# Design review: an antibody Fv against ribosomal protein L7Ae

Target, L7Ae from Acidaminococcaceae: MSEKDVAGALGLAQKAGKISSGDLGVKDALSGGKAKLLVIAADASPNTVKELKFLAEKASVPVISCMKRTELGLCIGKAPRAAVAVMDNGFAGLIMKKWNM

Starting Fv: VH: EVQLQESGPSLVKPSQTLSLTCSVTGDSITDFKWSWIRKFPGNKLEYMGYIDDDGSTKYHPSLKSRISITRDTSKNQYYLQLNSVTTEDTATYYCARQGGLYWGQGTSVTVSS VL: DIVLTQSPATLSVTPGDSVSLSCRASQSVLFYLHWYQQKSHESPRLLIKYTPMSVSGIPSRFSGSGSGTDFTLSINSVETEDFGMYFCQQTLSSISTFGGGTKLEIK

A model of the two together, with the target as the first chain:
């Protein structure tokens, strides 16, 4: 469904250097104003989801819940990830459009 | 849980200063941007400005010379002052939190002699 | 200033009809376009935050589409509770702007 399309777009964004991942990297992208979209894995822990949603709201960054941690890491060529931050408006818009299809 | 409530006069004379208070419960006003928005007769909405989590402000350019947004963090309140009002400032005034989910009830202000 | 133009100004429909409301921006606002409903004597209610993203708790009959300059709010099978004013808002600018509104009324 739309998860494959989202995974593809995340892979392209990673290749373009527009992804931040890992706990510190995502939080820095949110607080530093670089994050344009936050993708949280569907199996991320409730505490992680709560904390990241709070930070995204403060940063005025849209949030989607998509893929398991293993799939989210794999689509950007990394170990399992609870979340990734998209740092480009073009890719963020593309991903949100594909997620809502 | 998050609630905002506007308070202040419903009638202000031309050339006076309009002063409104937004009382916030359920959140700290040091966590988000907090806005004033007004709705004119005829249903036109205008975003007037905001106060950020660090106390810095930004204002609509057309209001910049006469608007002030301030806060009192100990009371968890923020304020609107609009100087030198005219009848064109007659509107319903809302306070709102960043993100669009939480608005006050609105307070109707008439500017008239 | 980014001007948002909503059309039509008034839309008269029967419950059960499906409708589309238009919002056009004077320049691109990317995906920073939001939709609100406002009923008489109520505060604005957020329906769509970042077109096309839905808001939790909003009925699925409301959907947003478009990007850049042309946006649509769709309501599938209008219910009696849906009548009221609808506004679009852009937040690309730090000082945001609203459209002039569309009144949805019973035919």
């Amino acid at each position: 469904m739309s998860e494959k399309d989202v995974a593809g777009a995340l892979g392209l964004a990673q290749k373009a250097g527009k992804i931040s991942s890992g706990d510190l990297g995502v939080k820095d992208a949110l607080s530093g104003g670089k994050a344009k979209l936050l993708v949280i894995a569907a199996d991320a822990s409730p505490n992680t989801v709560k904390e990241l949603k709070f930070l995204a709201e403060k940063a005025s960054v849209p949030v989607i819940s998509c893929m398991k941690r293993t799939e989210l890491g794999l689509c950007i060529g990394k170990a399992p990830r609870a979340a990734v931050a998209v740092m480009d408006n073009g890719f963020a818009g593309l991903i949100m459009k594909k997620w809502n299809m | 849980e998050v609630q905002l409530q506007e308070s202040g006069p419903s009638l202000v004379k031309p050339s006076q200063t309009l002063s409104l208070t937004c009382s916030v419960t359920g959140d700290s006003i040091t966590d988000f941007k907090w806005s004033w928005i007004r709705k004119f007769p005829g249903n036109k909405l205008e975003y007037m400005g905001y106060i950020d989590d660090d106390g810095s402000t930004k204002y609509h350019p057309s209001l910049k010379s006469r608007i002030s947004i301030t806060r009192d963090t100990s009371k968890n309140q923020y304020y609107l002052q609009l100087n030198s009002v005219t009848t064109e400032d007659t509107a319903t005034y809302y306070c709102a939190r960043q993100g669009g989910l939480y608005w006050g009830q609105g307070t109707s202000v008439t500017v008239s002699s | 200033d980014i001007v948002l133009t909503q059309s039509p100004a008034t839309l008269s429909v029967t419950p059960g009809d499906s409708v589309s409301l238009s919002c056009r921006a004077s320049q691109s606002v990317l995906f920073y376009l939001h939709w609100y409903q406002q009923k008489s004597h109520e505060s604005p209610r957020l329906l769509i935050k970042y077109t096309p993203m839905s808001v939790s708790g909003i009925p699925s009959r409301f959907s947003g589409s478009g990007s850049g300059t042309d946006f649509t709010l769709s309501i599938n099978s209008v219910e009696t509770e849906d009548f009221g004013m609808y506004f679009c808002q852009q937040t690309l600018s730090s000082i945001s702007t609203f459209g002039g509104g569309t009144k949805l009324e019973i035919k």

The site spans two helical stretches and a loop. Binder residues are marked HC (heavy chain) or LC (light chain), unmarked residues are the target's, and numbering is sequential along each chain.

On one helix, HC Phe32 rests against Phe54, Glu57 and Lys58, while HC Arg97 forms a salt bridge with Glu57. On the other, CDR-L1 covers Asn89, Ala92, Gly93 and Met96. LC Tyr50 meets the loop at Ser60 and Pro62. All structures and binding effects here are computed, and none has been checked by experiment.

Each step mutates the template, meaning the best design so far.

## Step 1: HC Q98A and LC P52V

Per the model, this pair probably enhances recognition of the target. HC Ala98 gives up the glutamine's hydrogen bonds to Ser60 and the Lys58 backbone. LC Val52 keeps the proline's contact with Asn100 but not Met96, and LC Met53 leaves Ile64. These losses do not explain the gain. Both mutations enter the template.

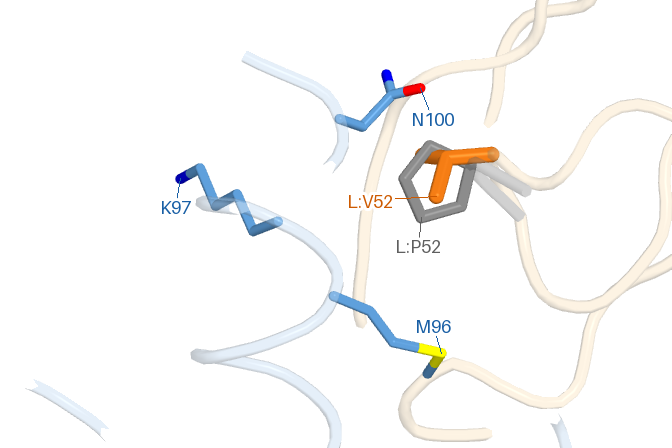
LC P52V beside Met96, Lys97 and Asn100, with the old side chain gray, the new one orange and target residues blue. Here and below, any dashes link polar atoms that lie close in one sampled model; the discussion ignores those that don't recur across predictions.

## Step 2: LC L30F

Predicted affinity following LC L30F increases over the template. The leucine touches only Asn89, whereas the phenylalanine also reaches Gly90. Glycine leaves the helix backbone exposed, which plausibly suits a flat ring. The mutation is carried forward.

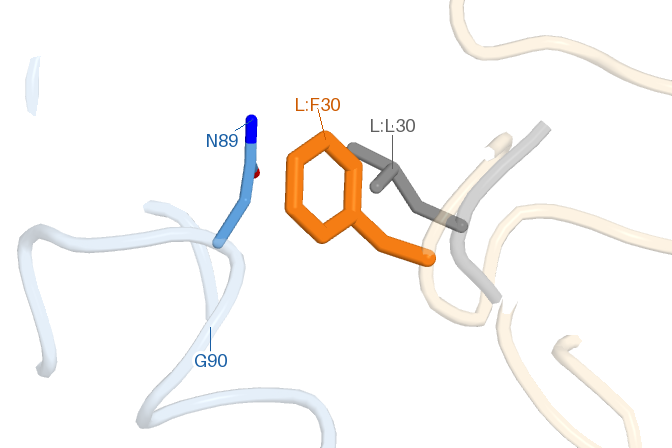
LC L30F with target Asn89 and Gly90.

## Step 3: HC R97S and LC F31Q

This variant is modelled as a severely compromised binder, with no reliable placement on the target. Serine cannot reproduce the HC Arg97 salt bridge to Glu57, and glutamine puts a polar amide where LC Phe31 lies against Pro62, Ala92, Gly93 and Met96. Either loss could matter, and the template stands.

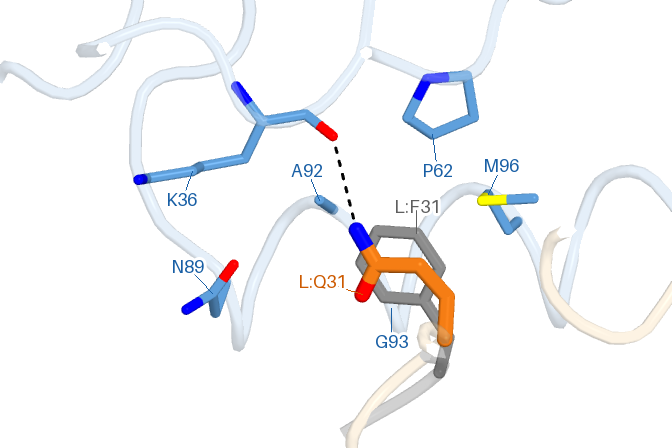
LC F31Q among target Pro62, Ala92, Gly93 and Met96.

## Step 4: HC D31P and HC F32Y

In this variant, predicted recognition is essentially unchanged. HC Pro31 keeps the aspartate's contact with Phe54 and adds Lys58. HC Tyr32 only grazes Phe54 and Glu57, whereas the phenylalanine sits against Glu57 and Lys58. A gain and a loss may cancel, and neither mutation is kept.

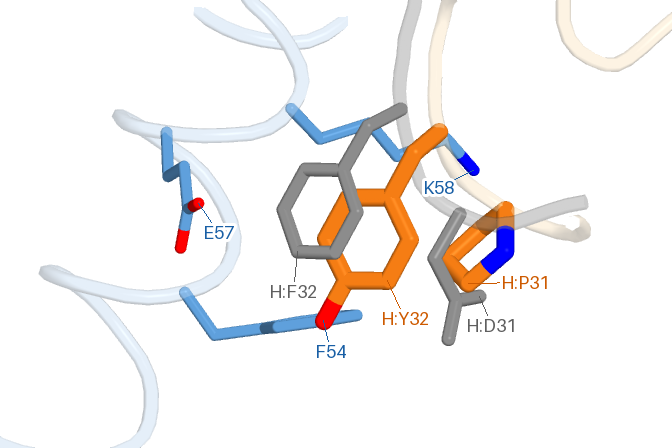
HC D31P and HC F32Y with target Phe54, Glu57 and Lys58.

## Step 5: LC F30K and LC Y32S

If this pair is tested, it should come out behind the template. LC Phe30 no longer covers Asn89 and Gly90, and the hydrogen bond and packing between LC Tyr32 and Asn89 disappear. The Fv docks differently, with LC Lys30 against target Gly32 and LC Ser32 hydrogen-bonding to target Ser31 and Gly32. One or both rings may therefore help position CDR-L1, and both stay.

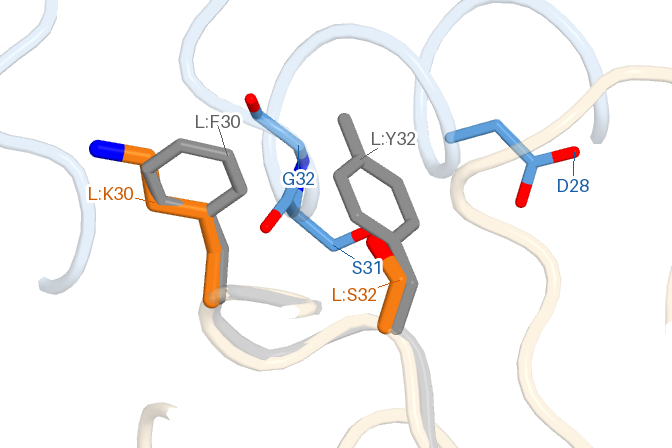
LC F30K and LC Y32S near target Asp28, Ser31 and Gly32, with the old binder laid onto the new pose.

## Step 6: HC D31Y, LC F31N and LC Y50Q

Per the model, these mutations probably impair recognition severely. No dependable complex emerges, so the new contacts are unknown. In the template, HC Asp31 touches Phe54, LC Phe31 covers the patch around Gly93, and LC Tyr50 engages Ser60 and Pro62. Replacing two rings with amides is a plausible cause, though no mutation is isolated. All are dropped.

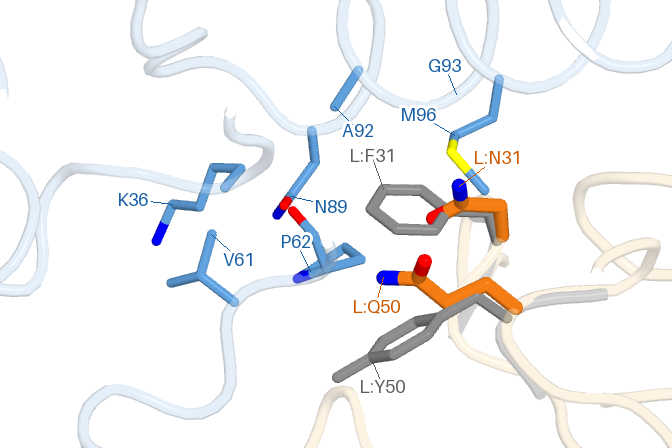
LC F31N and LC Y50Q laid onto the template's pose, near target Pro62, Ala92, Gly93 and Met96.

## Step 7: LC F31K

Computed affinity following LC F31K decreases sharply from the template's. The lysine still lies along Pro62, Ala92 and Met96 and adds a hydrogen bond to the Lys36 backbone, but it loses Gly93. That bond apparently cannot repay removing the ring and bringing a charge to a largely nonpolar patch. Phenylalanine stays.

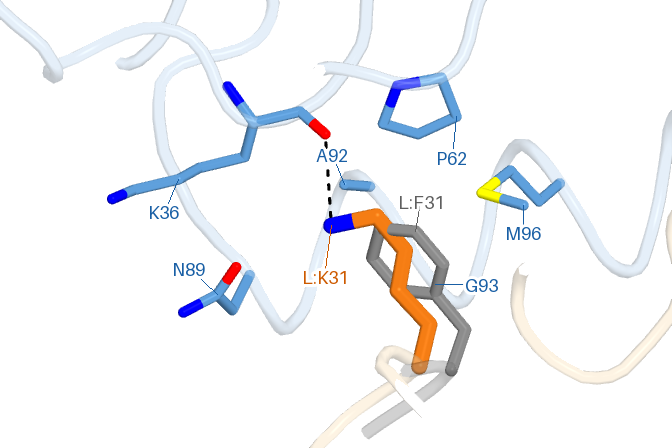
LC F31K with target Lys36, Pro62, Ala92, Gly93 and Met96.

## Step 8: LC F31K and LC Y32H

This variant behaves in the model as a much weaker binder, without a credible pose. Beyond losing the LC Phe31 packing, it puts a shorter ring where LC Tyr32 hydrogen-bonds to Asn89. Lysine alone already costs heavily, so the histidine's share is unknown. Neither is adopted.

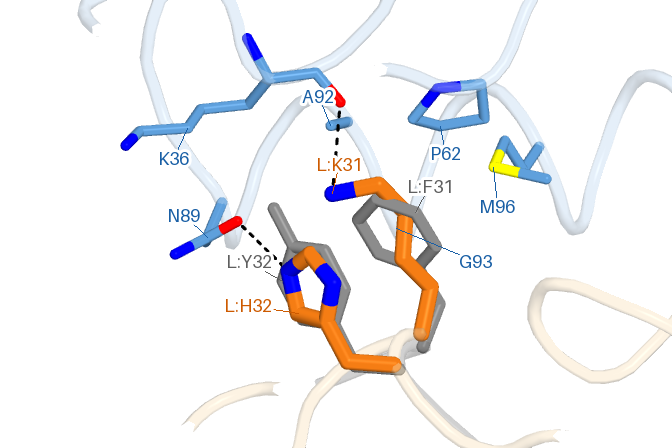
LC F31K and LC Y32H near target Pro62, Asn89, Gly93 and Met96.

## Step 9: LC F31M

In the LC F31M variant, modelled recognition is intact, about equal to the template's. Methionine holds Ala92, Gly93 and Met96 while losing Pro62, and LC Tyr50 picks up Met96. A nonpolar side chain of similar bulk seems sufficient here, even without a ring. The template remains as it is.

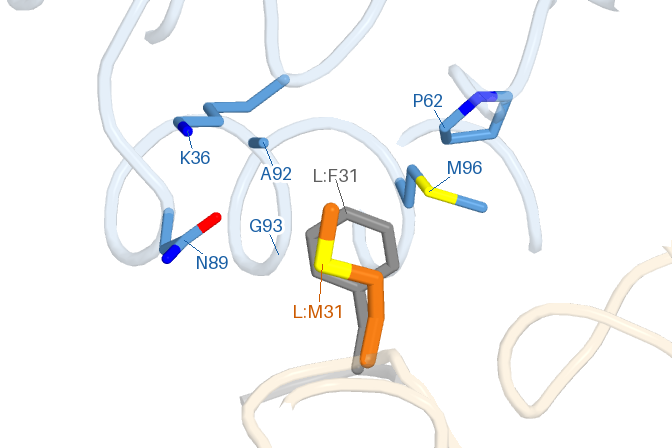
LC F31M beside target Pro62, Ala92, Gly93 and Met96.

## Step 10: HC W34Y, HC D53S and HC G99P

If this trio is tested, it should finish ahead of the template. HC position 34 has no lasting target contact with either side chain, and HC position 53 only brushes Lys58 before and after. HC Pro99 comes just within reach of Glu57 and Ser60, where the glycine has no stable contact.

Elsewhere, the HC Asp31 backbone gains a hydrogen bond to Lys58. The benefit may be indirect, through loop shape or proline's rigidity, but cannot be assigned to one mutation. All three join the template.

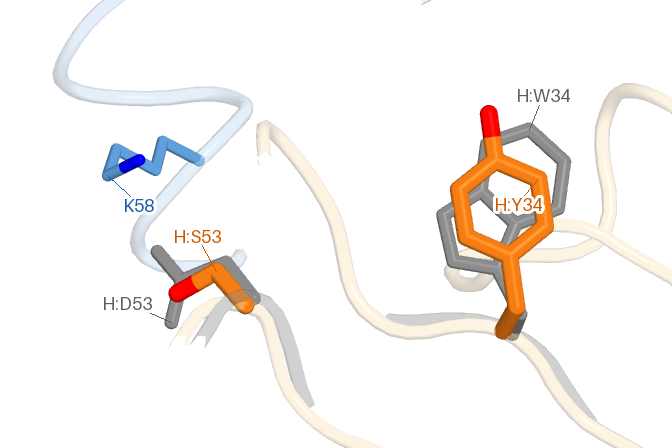
HC D53S and HC W34Y with target Lys58.

## Step 11: LC F31S

Per the model, LC F31S probably impairs recognition. The phenylalanine now spans Pro62, Asn89, Ala92, Gly93 and Met96, whereas serine scarcely reaches Gly93 and Met96. LC Tyr50 and LC Val52 both gain contact with Met96, perhaps partly compensating for a side chain too small to cover the patch. Serine is not kept.

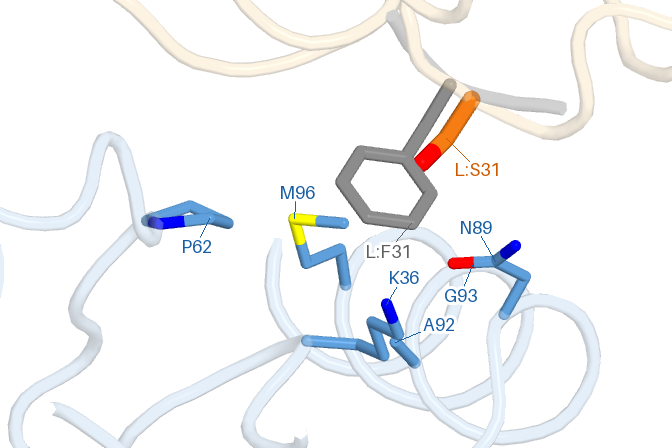
LC F31S with target Pro62, Asn89, Ala92, Gly93 and Met96.

## Step 12: LC Y32L and LC Y50I

Expected affinity following this pair falls far below the template's, and the Fv finds no convincing placement. LC Tyr32 both packs and hydrogen-bonds at Asn89, while LC Tyr50 rests on Pro62 and bonds to the Ser60 backbone. Aliphatic side chains cannot make those bonds, suggesting that hydrophobicity is insufficient at one or both positions. Both tyrosines stay.

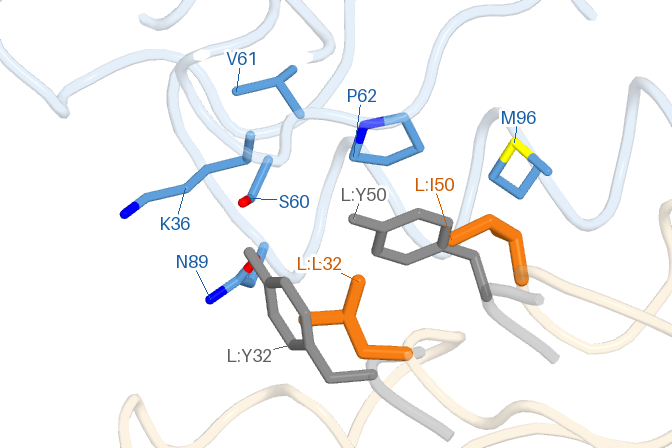
LC Y32L and LC Y50I near target Ser60, Pro62 and Asn89.

## Step 13: HC D31G and LC Y50V

This variant is predicted to be a badly compromised binder. HC Gly31 loses the backbone hydrogen bond to Lys58 and only skims that residue, possibly because glycine loosens the loop. LC Val50 still meets Pro62 but lacks the tyrosine's bond to the Ser60 backbone. The lost bonds are likely causes, in unknown proportion, and the template is unchanged.

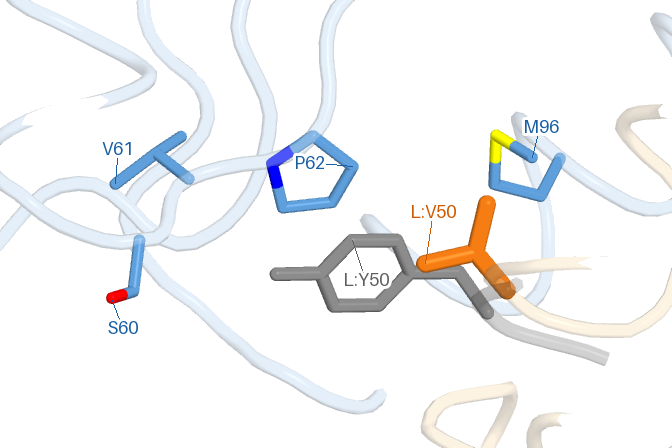
LC Y50V with target Ser60, Val61, Pro62 and Met96.

## Step 14: LC F31W

In the LC F31W variant, predicted recognition is far poorer. Although larger than phenylalanine, tryptophan retains only Gly93 and Met96, losing Pro62, Asn89 and Ala92. The indole is probably too bulky to settle into the same space, and it is not adopted.

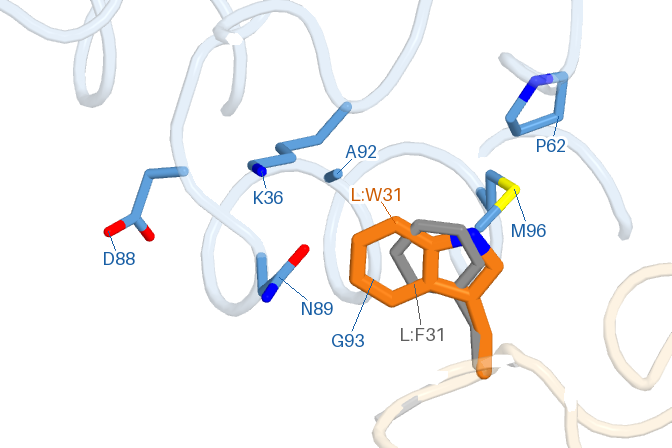
LC F31W among target Pro62, Asn89, Ala92, Gly93 and Met96.

## Step 15: HC F32E

If HC F32E is tested, it should trail the template. The ring's packing against Phe54, Glu57 and Lys58 gives way to a glancing contact with Lys58. Glutamate forms no salt bridge with that lysine and may be repelled by Glu57. Phenylalanine is retained.

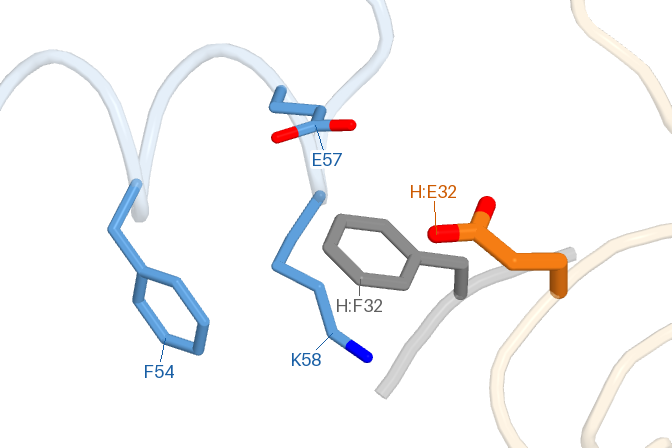
HC F32E with target Phe54, Glu57 and Lys58.

## The resulting design: HC W34Y, D53S, Q98A and G99P with LC L30F and P52V

The best design is the template from step 10, predicted to bind far better than the starting Fv, with a confidently modelled interface.

Its sequence: VH: EVQLQESGPSLVKPSQTLSLTCSVTGDSITDFKYSWIRKFPGNKLEYMGYIDSDGSTKYHPSLKSRISITRDTSKNQYYLQLNSVTTEDTATYYCARAPGLYWGQGTSVTVSS VL: DIVLTQSPATLSVTPGDSVSLSCRASQSVFFYLHWYQQKSHESPRLLIKYTVMSVSGIPSRFSGSGSGTDFTLSINSVETEDFGMYFCQQTLSSISTFGGGTKLEIK

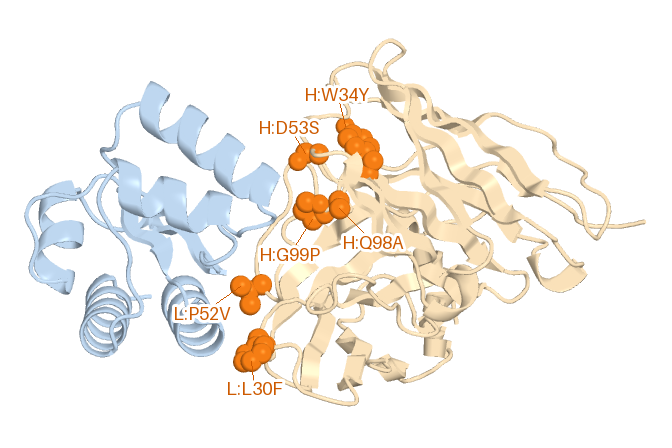
The whole final complex, with the target pale blue, the binder pale orange and side chains that differ from the start as orange spheres.

## What this target wants

The predictions most clearly favor a medium-sized nonpolar side chain at LC position 31, over Ala92, Gly93 and Met96. Phenylalanine and methionine serve about equally. Serine does worse, and lysine and tryptophan far worse.

Around it, they favor phenylalanine over leucine at LC position 30, LC Tyr32 hydrogen-bonded to Asn89, and LC Tyr50 joining Pro62 to the Ser60 backbone. On the other helix, they favor HC Phe32 against Phe54, Glu57 and Lys58, HC Arg97 paired with Glu57, and the HC Asp31 backbone bonded to Lys58. The tyrosines, arginine and aspartate are only replaced in combinations, so their individual weight is less certain.

Modelled binding improves with mutations at the edge of this core or outside it. The predictions argue against trading its rings for charged or small polar groups, replacing its tyrosines with aliphatic residues, or overfilling the patch at Gly93.